Designing a nanobody against a phosphate ABC transporter substrate-binding protein

A lone tryptophan, set in a helix, marks this site on the phosphate ABC transporter substrate-binding protein from Zoogloeaceae. The site also includes an isoleucine on a strand, and loops carrying a leucine, an arginine and several prolines.

Target sequence: MAIHIVTAEQGHLRQLQRDEAELLFLGRRTTAADGTPVILIDLPAGPIRDRFYLLLTGKNPQQTRAYWSRQVFTGRARPPLEAHSIEQAIEWLLQTPGTVAYLPASNGDARLRVLMRLQ

Starting nanobody sequence: QVQLQQSGGGLVQAGGSLRLSCAASGRTLSTYNMGWFRQAPGKEREFVGGISASDGSTTYADSVRGRFTISRDDAKATVYLQMNSLKPEDTAVYYCATQPKFVTDLSWAYAHIWGQGTQVTVSS

The predicted pose of the binder on its target:
């Protein structure tokens, strides 16, 4: 299952490099390399989220949970804002330019721009 | 991409008033909650107050409640901070910021676009 990192078509951010995306989704940066502020959206817990973090960061679900528990406990970062569904994630992307999410490639939408492809 | 341009500010005597403005370029305010923050020298940035996009409701930090008022003008895509009864401890750089309308968390942890900052100095 291919996963795409996406934003709204009218958004300023046009692409992401892999290293940028990893730093953003691990909460180590809040802006893209060009200085564009980014708000990240997580999908609900499940196979798509697990595959995304494995492909992007190399962390399995347990490692991802441990990473975020440490970041939250030390006050260094919060995980991305979690949408309730893929549909809600798309609504948030379209409502607010500057938001970034990941979706299965099968959920393609002409109103969204692909910033990066995983797999 | 929306940008926030701040204006207003300056030097004022204690007891005086100032109005700060925060204008959003290229968009309406209808999809953003707007917040005001301030940072005094040597201190952490702190929340001053905010206005909800969904119903226009406002919230204020206890230190400014009753003295500061947030309003918005949708035709000008501008949010205002009216500061009355100013005190020397209100001296700070004031920032406006946005977060998406769908964020209901009052922590403002997801504020993503910030204005450039406006100095307010209150002399005794």
């Amino acid at each position: 299952m291919a996963i795409h990192i996406v934003t709204a078509e009218q958004g300023h951010l046009r692409q992401l490099q892999r290293d940028e995306a990893e730093l953003l989704f691990l909460g180590r940066r809040t802006t893209a390399a060009d200085g564009t502020p980014v708000i990240l959206i997580d999908l609900p817990a499940g196979p798509i989220r697990d595959r995304f973090y494995l492909l992007l960061t190399g962390k399995n679900p347990q490692q991802t949970r441990a990473y975020w528990s440490r970041q939250v406990f030390t006050g260094r970062a919060r995980p991305p804002l979690e949408a309730h569904s893929i549909e809600q994630a798309i609504e948030w992307l379209l409502q607010t330019p500057g938001t970034v999410a990941y979706l299965p490639a099968s959920n393609g939408d002409a109103r969204l721009r692909v910033l990066m492809r995983l797999q | 991409q929306v940008q926030l341009q701040q204006s207003g500010g300056g030097l004022v005597q204690a007891g005086g008033s100032l109005r700060l403005s925060c204008a959003a370029s290229g968009r309406t305010l209808s999809t953003y909650n707007m917040g005001w923050f301030r940072q005094a020298p040597g201190k952490e940035r702190e929340f001053v107050g905010g206005i909800s996009a969904s119903d226009g409701s406002t919230t204020y930090a206890d230190s400014v409640r009753g003295r500061f008022t947030i309003s918005r003008d949708d035709a000008k895509a501008t949010v205002y901070l009216q500061m009355n009864s100013l005190k020397p401890e209100d001296t700070a750089v004031y920032y406006c910021a946005t977060q998406p309308k769908f964020v209901t968390d009052l922590s403002w942890a997801y504020a993503h676009i910030w204005g450039q900052g406006t100095q307010v100095t209150v002399s005794s």

None of these nanobodies has been made or assayed, so every structure and outcome is a prediction. Each round makes one mutation in the best design so far and compares the two, and a mutation is carried forward only if it ranks higher.

Round 1. The nanobody's His112, in its CDR3 loop, rests against the target's Ile39. What follows from mutating histidine 112 to aspartate? Prediction: The variant ranks lower, and histidine stays. No reliable pose emerges, but a plausible reason is that a charged carboxylate is costly to draw out of water beside a hydrocarbon side chain.

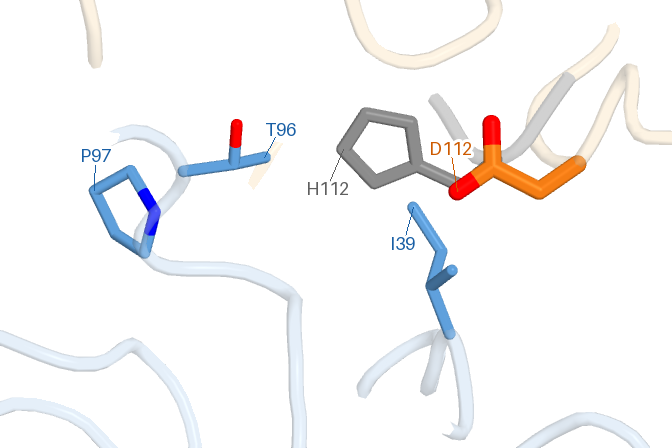
Histidine 112 to aspartate, with the old side chain in gray, the new one in orange and the target's Ile39, Thr96 and Pro97 in blue. These views use one predicted model apiece and draw its polar contacts as dashes; only those that persist from model to model count as bonds in the text.

Round 2. Phe102 in CDR3 lies against the target's Leu81 and Trp92. How does phenylalanine 102 to tyrosine fare? Prediction: The mutation is expected to reduce affinity and is set aside. The complex cannot be modelled with confidence. Tyrosine adds only a hydroxyl, which may lack room or a hydrogen-bond partner among these nonpolar neighbors.

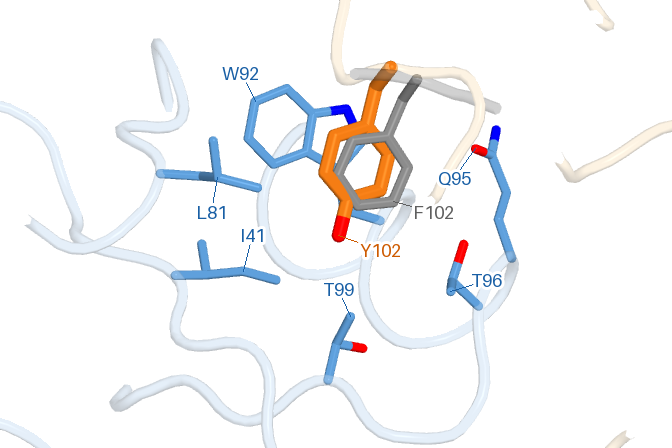
Phenylalanine 102 to tyrosine, with target residues including Leu81, Trp92 and Thr99.

Round 3. Arg27, in the nanobody's CDR1 loop, leans on the target's Pro97. What is the effect of arginine 27 to glycine? Prediction: This design ranks higher and becomes the best so far. Gly27 makes no lasting contact with the target, while the nanobody's Phe102 gains one with the target's Thr99. Shedding a long, charged side chain, or loosening the loop, may let CDR3 settle more closely.

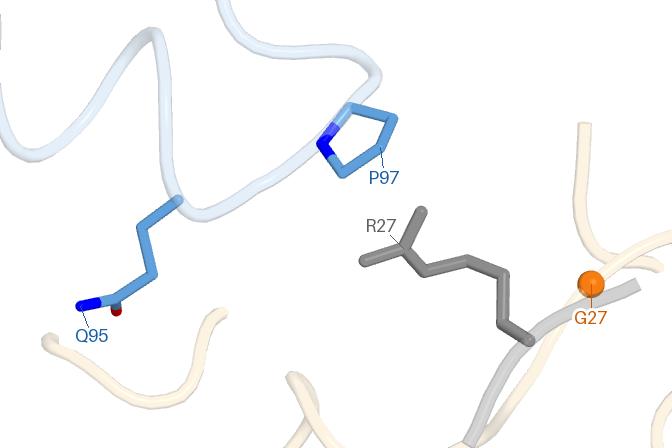
Arginine 27 to glycine, with the target's Gln95 and Pro97.

Round 4. Pro100 in CDR3 sits against the target's Ile39 and Thr96. Where does proline 100 to histidine rank? Prediction: It ranks far lower, so proline remains. The variant has no dependable pose. Proline is compact and restrains the backbone, and the larger, polar histidine probably gives up both a close fit and a well-set loop.

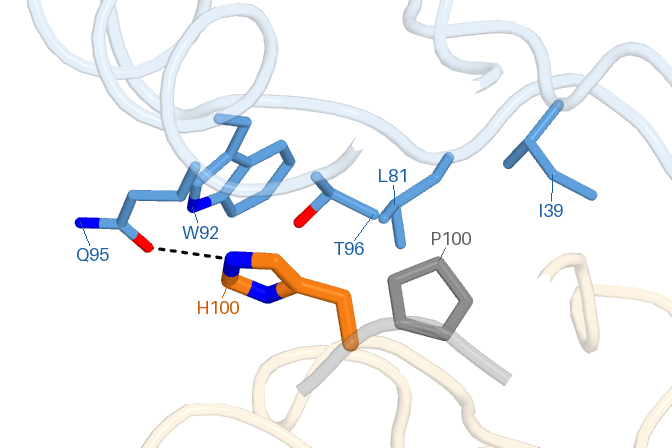
Proline 100 to histidine, with target residues including Ile39, Trp92 and Thr96.

Round 5. Tyr110 in CDR3 hydrogen-bonds to the target's backbone at Pro79 and presses against its Leu81. What does tyrosine 110 to leucine do? Prediction: Affinity is expected to fall sharply, and the mutation is dropped. The nanobody's placement becomes uncertain. Leucine is hydrophobic but shorter, and its side chain cannot form a hydrogen bond, which may account for the loss.

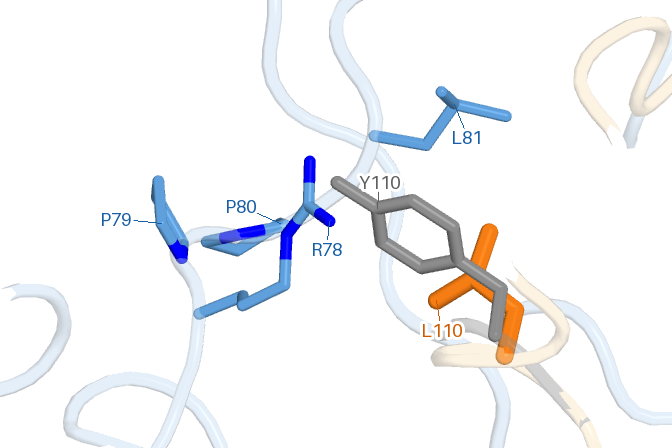
Tyrosine 110 to leucine, with the target's Arg78, Pro79, Pro80 and Leu81.

Round 6. Ala111 in CDR3 has no consistent contact with the target. What comes of alanine 111 to isoleucine? Prediction: The mutation is expected to enhance affinity and joins Gly27 in the best design so far. Ile111 only grazes the target's Ile39. Elsewhere, the nanobody's Thr31 meets the target's Gln95, and the nanobody's His112 gains a hydrogen bond to the target's Pro37 backbone and a contact with its Gly98. The benefit may be indirect, with the branched side chain steadying the loop.

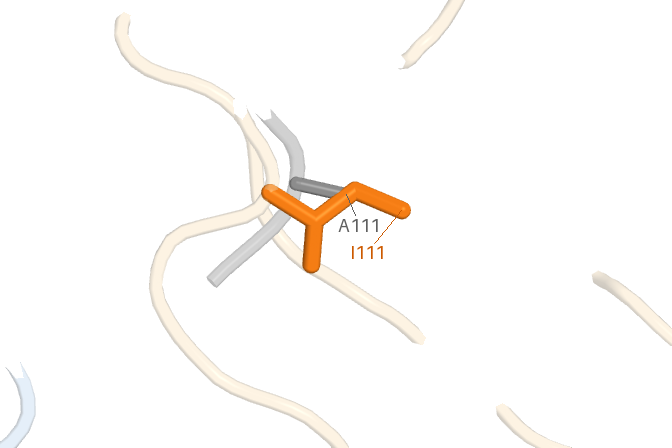
Alanine 111 to isoleucine, with no target residue near enough to be drawn.

Round 7. The nanobody's Phe102 now touches the target's Leu81, Trp92 and Thr99. How does phenylalanine 102 to threonine compare? Prediction: The variant ranks far lower and is discarded. It yields no trustworthy pose, but threonine is probably too small and polar to cover this patch. Together with the tyrosine result, this suggests a preference for a large, wholly nonpolar ring.

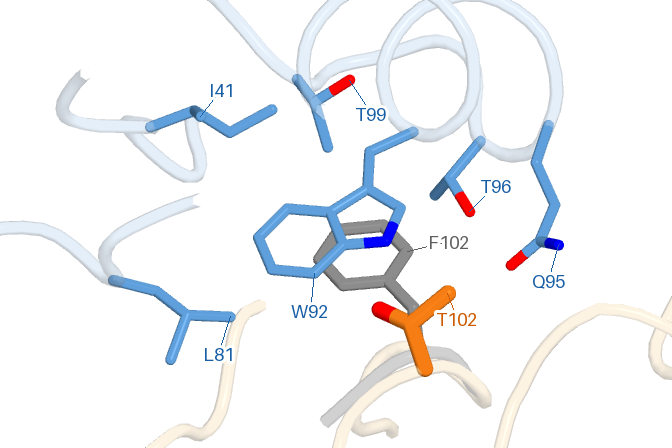
Phenylalanine 102 to threonine, laid onto the earlier design's pose, with target residues including Leu81, Trp92 and Thr99.

Round 8. Ser107 in CDR3 only brushes the target's Arg78. What happens with serine 107 to glycine? Prediction: A large reduction in affinity is expected, so serine is retained. Gly107 has no stable contact with the target, and the nanobody's His112 loses touch with the target's Gly98. These small changes hardly explain so large an effect, though glycine may leave CDR3 too flexible.

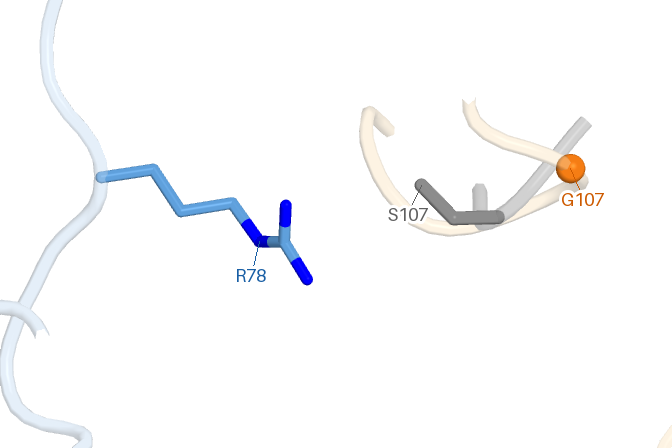
Serine 107 to glycine, with the target's Arg78.

Round 9. Tyr32 in CDR1 rests on the target's Thr96. What is the outcome of tyrosine 32 to glutamate? Prediction: It ranks lower and is not kept. Glu32 scarcely reaches Thr96, and the CDR3 contacts shift. Tyr110 gains the target's Ile39 and His112 its Thr96, but Phe102 leaves the target's Thr99, and His112 loses both its hydrogen bond and its packing with the target's Pro37. The aromatic ring may brace the nanobody in a way that a flexible acid cannot.

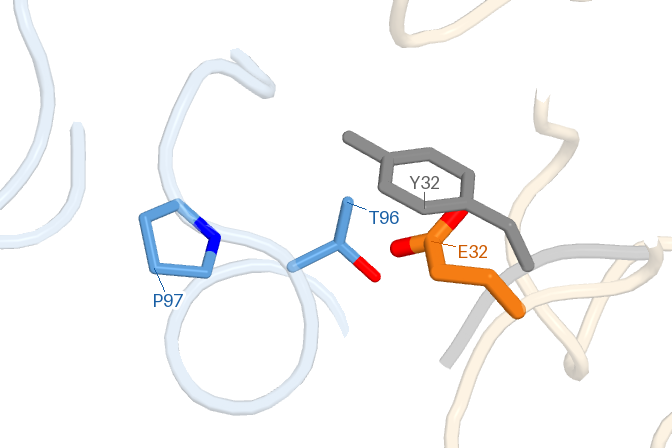
Tyrosine 32 to glutamate, with the target's Thr96 and Pro97.

Round 10. The nanobody's Tyr110 still bonds to the target's Pro79 backbone and lies on its Leu81. How does tyrosine 110 to methionine fare? Prediction: This mutation is expected to reduce affinity greatly, and tyrosine stays. No convincing pose is found. Methionine is longer and more pliable than leucine, but it too lacks a side-chain hydrogen-bond donor, a likely shortcoming here.

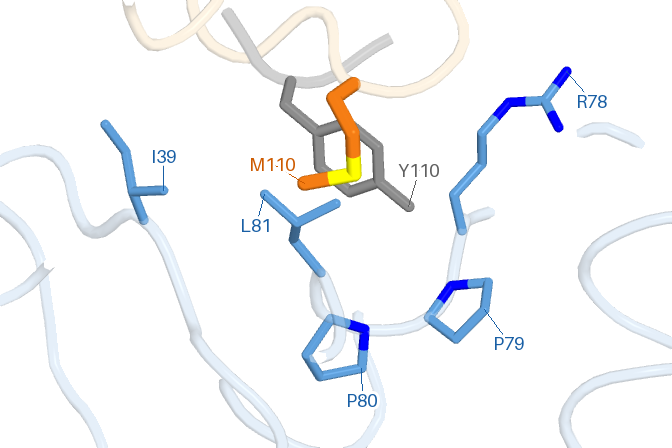
Tyrosine 110 to methionine, with target residues including Pro79, Pro80 and Leu81.

Round 11. With the nanobody's Tyr32 still against the target's Thr96, what does tyrosine 32 to aspartate bring? Prediction: The design ranks far lower and is set aside. Asp32 holds no contact with the target. The nanobody's His112 picks up Thr96 but loses its hydrogen bond to the target's Pro37, while the nanobody's Thr31 and Phe102 part from the target's Gln95 and Thr99, respectively. Both acids seem poor substitutes for the ring, and the shorter one may do worse because it cannot reach Thr96.

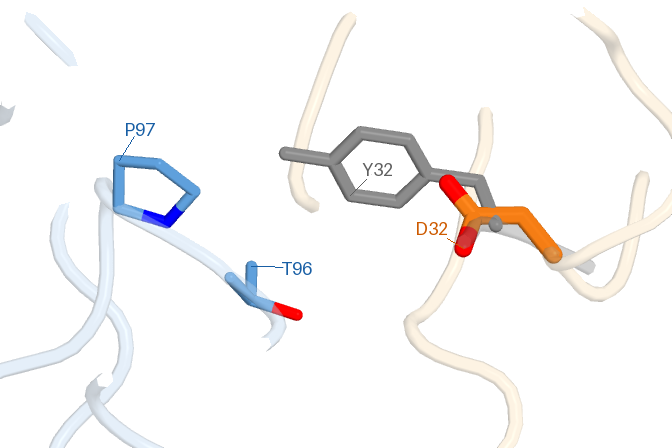
Tyrosine 32 to aspartate, with the target's Thr96 and Pro97.

Round 12. Ile113 in CDR3 makes glancing contact with the target's Pro37. Where does isoleucine 113 to leucine rank? Prediction: It ranks lower, leaving isoleucine in place. Leu113 touches Pro37 just as lightly, so the contacts offer no explanation. Isoleucine's branch next to the backbone may better suit the local shape.

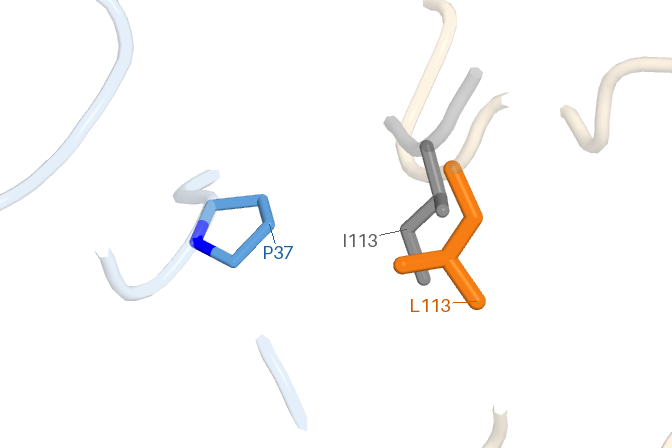
Isoleucine 113 to leucine, with the target's Pro37.

Round 13. The nanobody's Tyr110 pairs a hydrogen bond to the target's Pro79 with packing against its Leu81. What follows from tyrosine 110 to isoleucine? Prediction: Expected affinity drops steeply, and the mutation is discarded. Ile110 keeps the Leu81 contact but lacks the hydrogen bond. The nanobody's Thr31 and Val103 also lose the target's Gln95 and Leu81, respectively. Hydrophobic contact alone appears insufficient at this position.

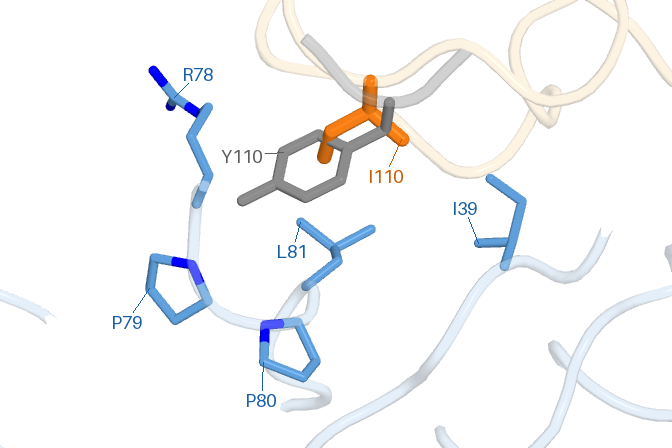
Tyrosine 110 to isoleucine, with target residues including Ile39, Pro79 and Leu81.

Round 14. Thr31 in CDR1 sits against the target's Gln95. What is the effect of threonine 31 to isoleucine? Prediction: The variant ranks higher, and Ile31 is carried forward with Gly27 and Ile111. The new side chain lies against the target's Thr96 instead. Isoleucine keeps threonine's branched shape with more nonpolar surface, which may suit the methyl group of Thr96.

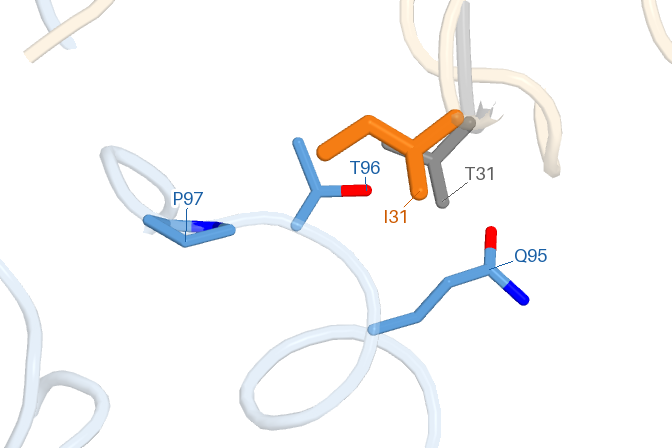
Threonine 31 to isoleucine, with the target's Gln95, Thr96 and Pro97.

Round 15. Ala109 in CDR3 touches the target's Arg78. What does alanine 109 to tyrosine do? Prediction: It is expected to enhance affinity and enters the best design so far. Tyr109 lies against the target's Ala77 and Arg78 and hydrogen-bonds to the Arg78 backbone. The broader contact and new bond appear to outweigh the loss of contact between the nanobody's Ile31 and the target's Thr96.

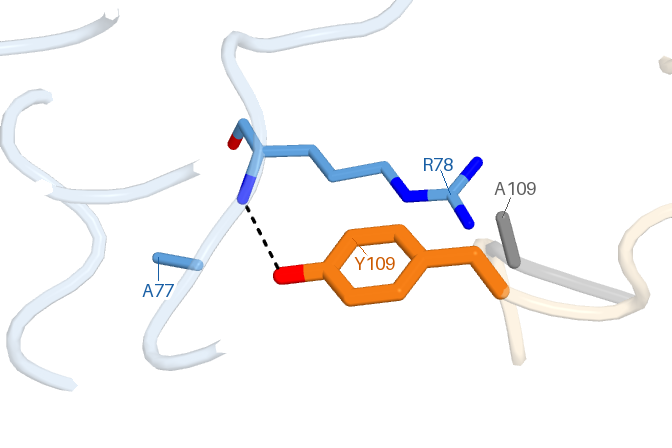
Alanine 109 to tyrosine, with the target's Ala77 and Arg78.

Round 16. The nanobody's Tyr110 now covers the target's Pro80 and Leu81 while bonding to its Pro79 backbone. How does tyrosine 110 to arginine compare? Prediction: The design ranks lower, so tyrosine remains. Arg110 preserves the hydrogen bond and the Leu81 contact but misses Pro80. Its ability to donate that bond may explain why it costs less than the nonpolar replacements, although those are judged in earlier designs.

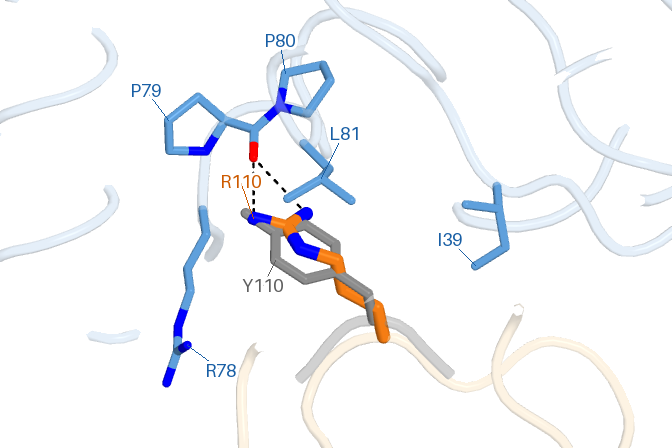
Tyrosine 110 to arginine, with target residues including Pro79, Pro80 and Leu81.

Round 17. The nanobody's Tyr109 contacts the target's Ala77 and Arg78 and bonds to the latter's backbone. What comes of tyrosine 109 to valine? Prediction: Reduced affinity is expected, and the mutation is dropped. Val109 touches only Arg78, as alanine does. Both small side chains probably lack the reach to engage this target loop fully.

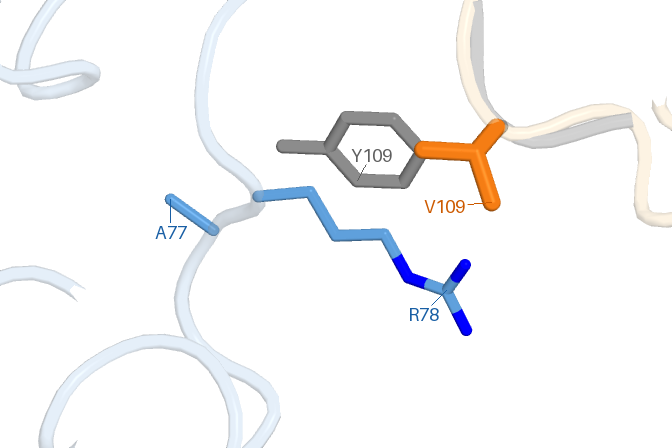
Tyrosine 109 to valine, with the target's Ala77 and Arg78.

The best design overall comes from round 15. It combines arginine 27 to glycine, threonine 31 to isoleucine, alanine 109 to tyrosine and alanine 111 to isoleucine. It ranks far higher than the starting nanobody, and its interface is predicted with confidence.

Final nanobody sequence: QVQLQQSGGGLVQAGGSLRLSCAASGGTLSIYNMGWFRQAPGKEREFVGGISASDGSTTYADSVRGRFTISRDDAKATVYLQMNSLKPEDTAVYYCATQPKFVTDLSWYYIHIWGQGTQVTVSS

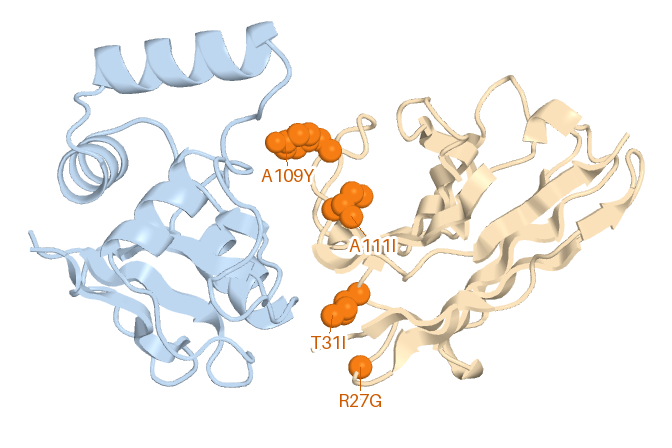
The whole final complex, with the target in pale blue, the nanobody in pale orange and the side chains that differ from the start as orange spheres.

Against this target, the predictions favor an interface carried mainly by CDR3. Its nonpolar part calls for a compact Pro100 against the target's Ile39 and Thr96, and the plain ring of Phe102 against the target's Leu81, Trp92 and Thr99, with the nanobody's Val103 also on Leu81. Along the target's loop from Ala77 to Leu81, they favor large residues that both pack and hydrogen-bond to the backbone, as the nanobody's Tyr109 and Tyr110 do. Nearby, the small, polar Ser107 of CDR3 hydrogen-bonds to the target's Arg78 in the final design.

The nanobody's His112 bonds to the target's Pro37 backbone and lies against its Pro37, Val38, Ile39 and Gly98, and isoleucine is preferred on either side, at nanobody positions 111 and 113. In CDR1, the predictions favor an aromatic Tyr32 on the target's Thr96, isoleucine over threonine at 31, and glycine over arginine at 27.

They disfavor acids at nanobody positions 32 and 112, histidine at 100, tyrosine or threonine at 102, glycine at 107, small side chains at 109, and every replacement tried at 110, especially side chains that cannot donate a hydrogen bond.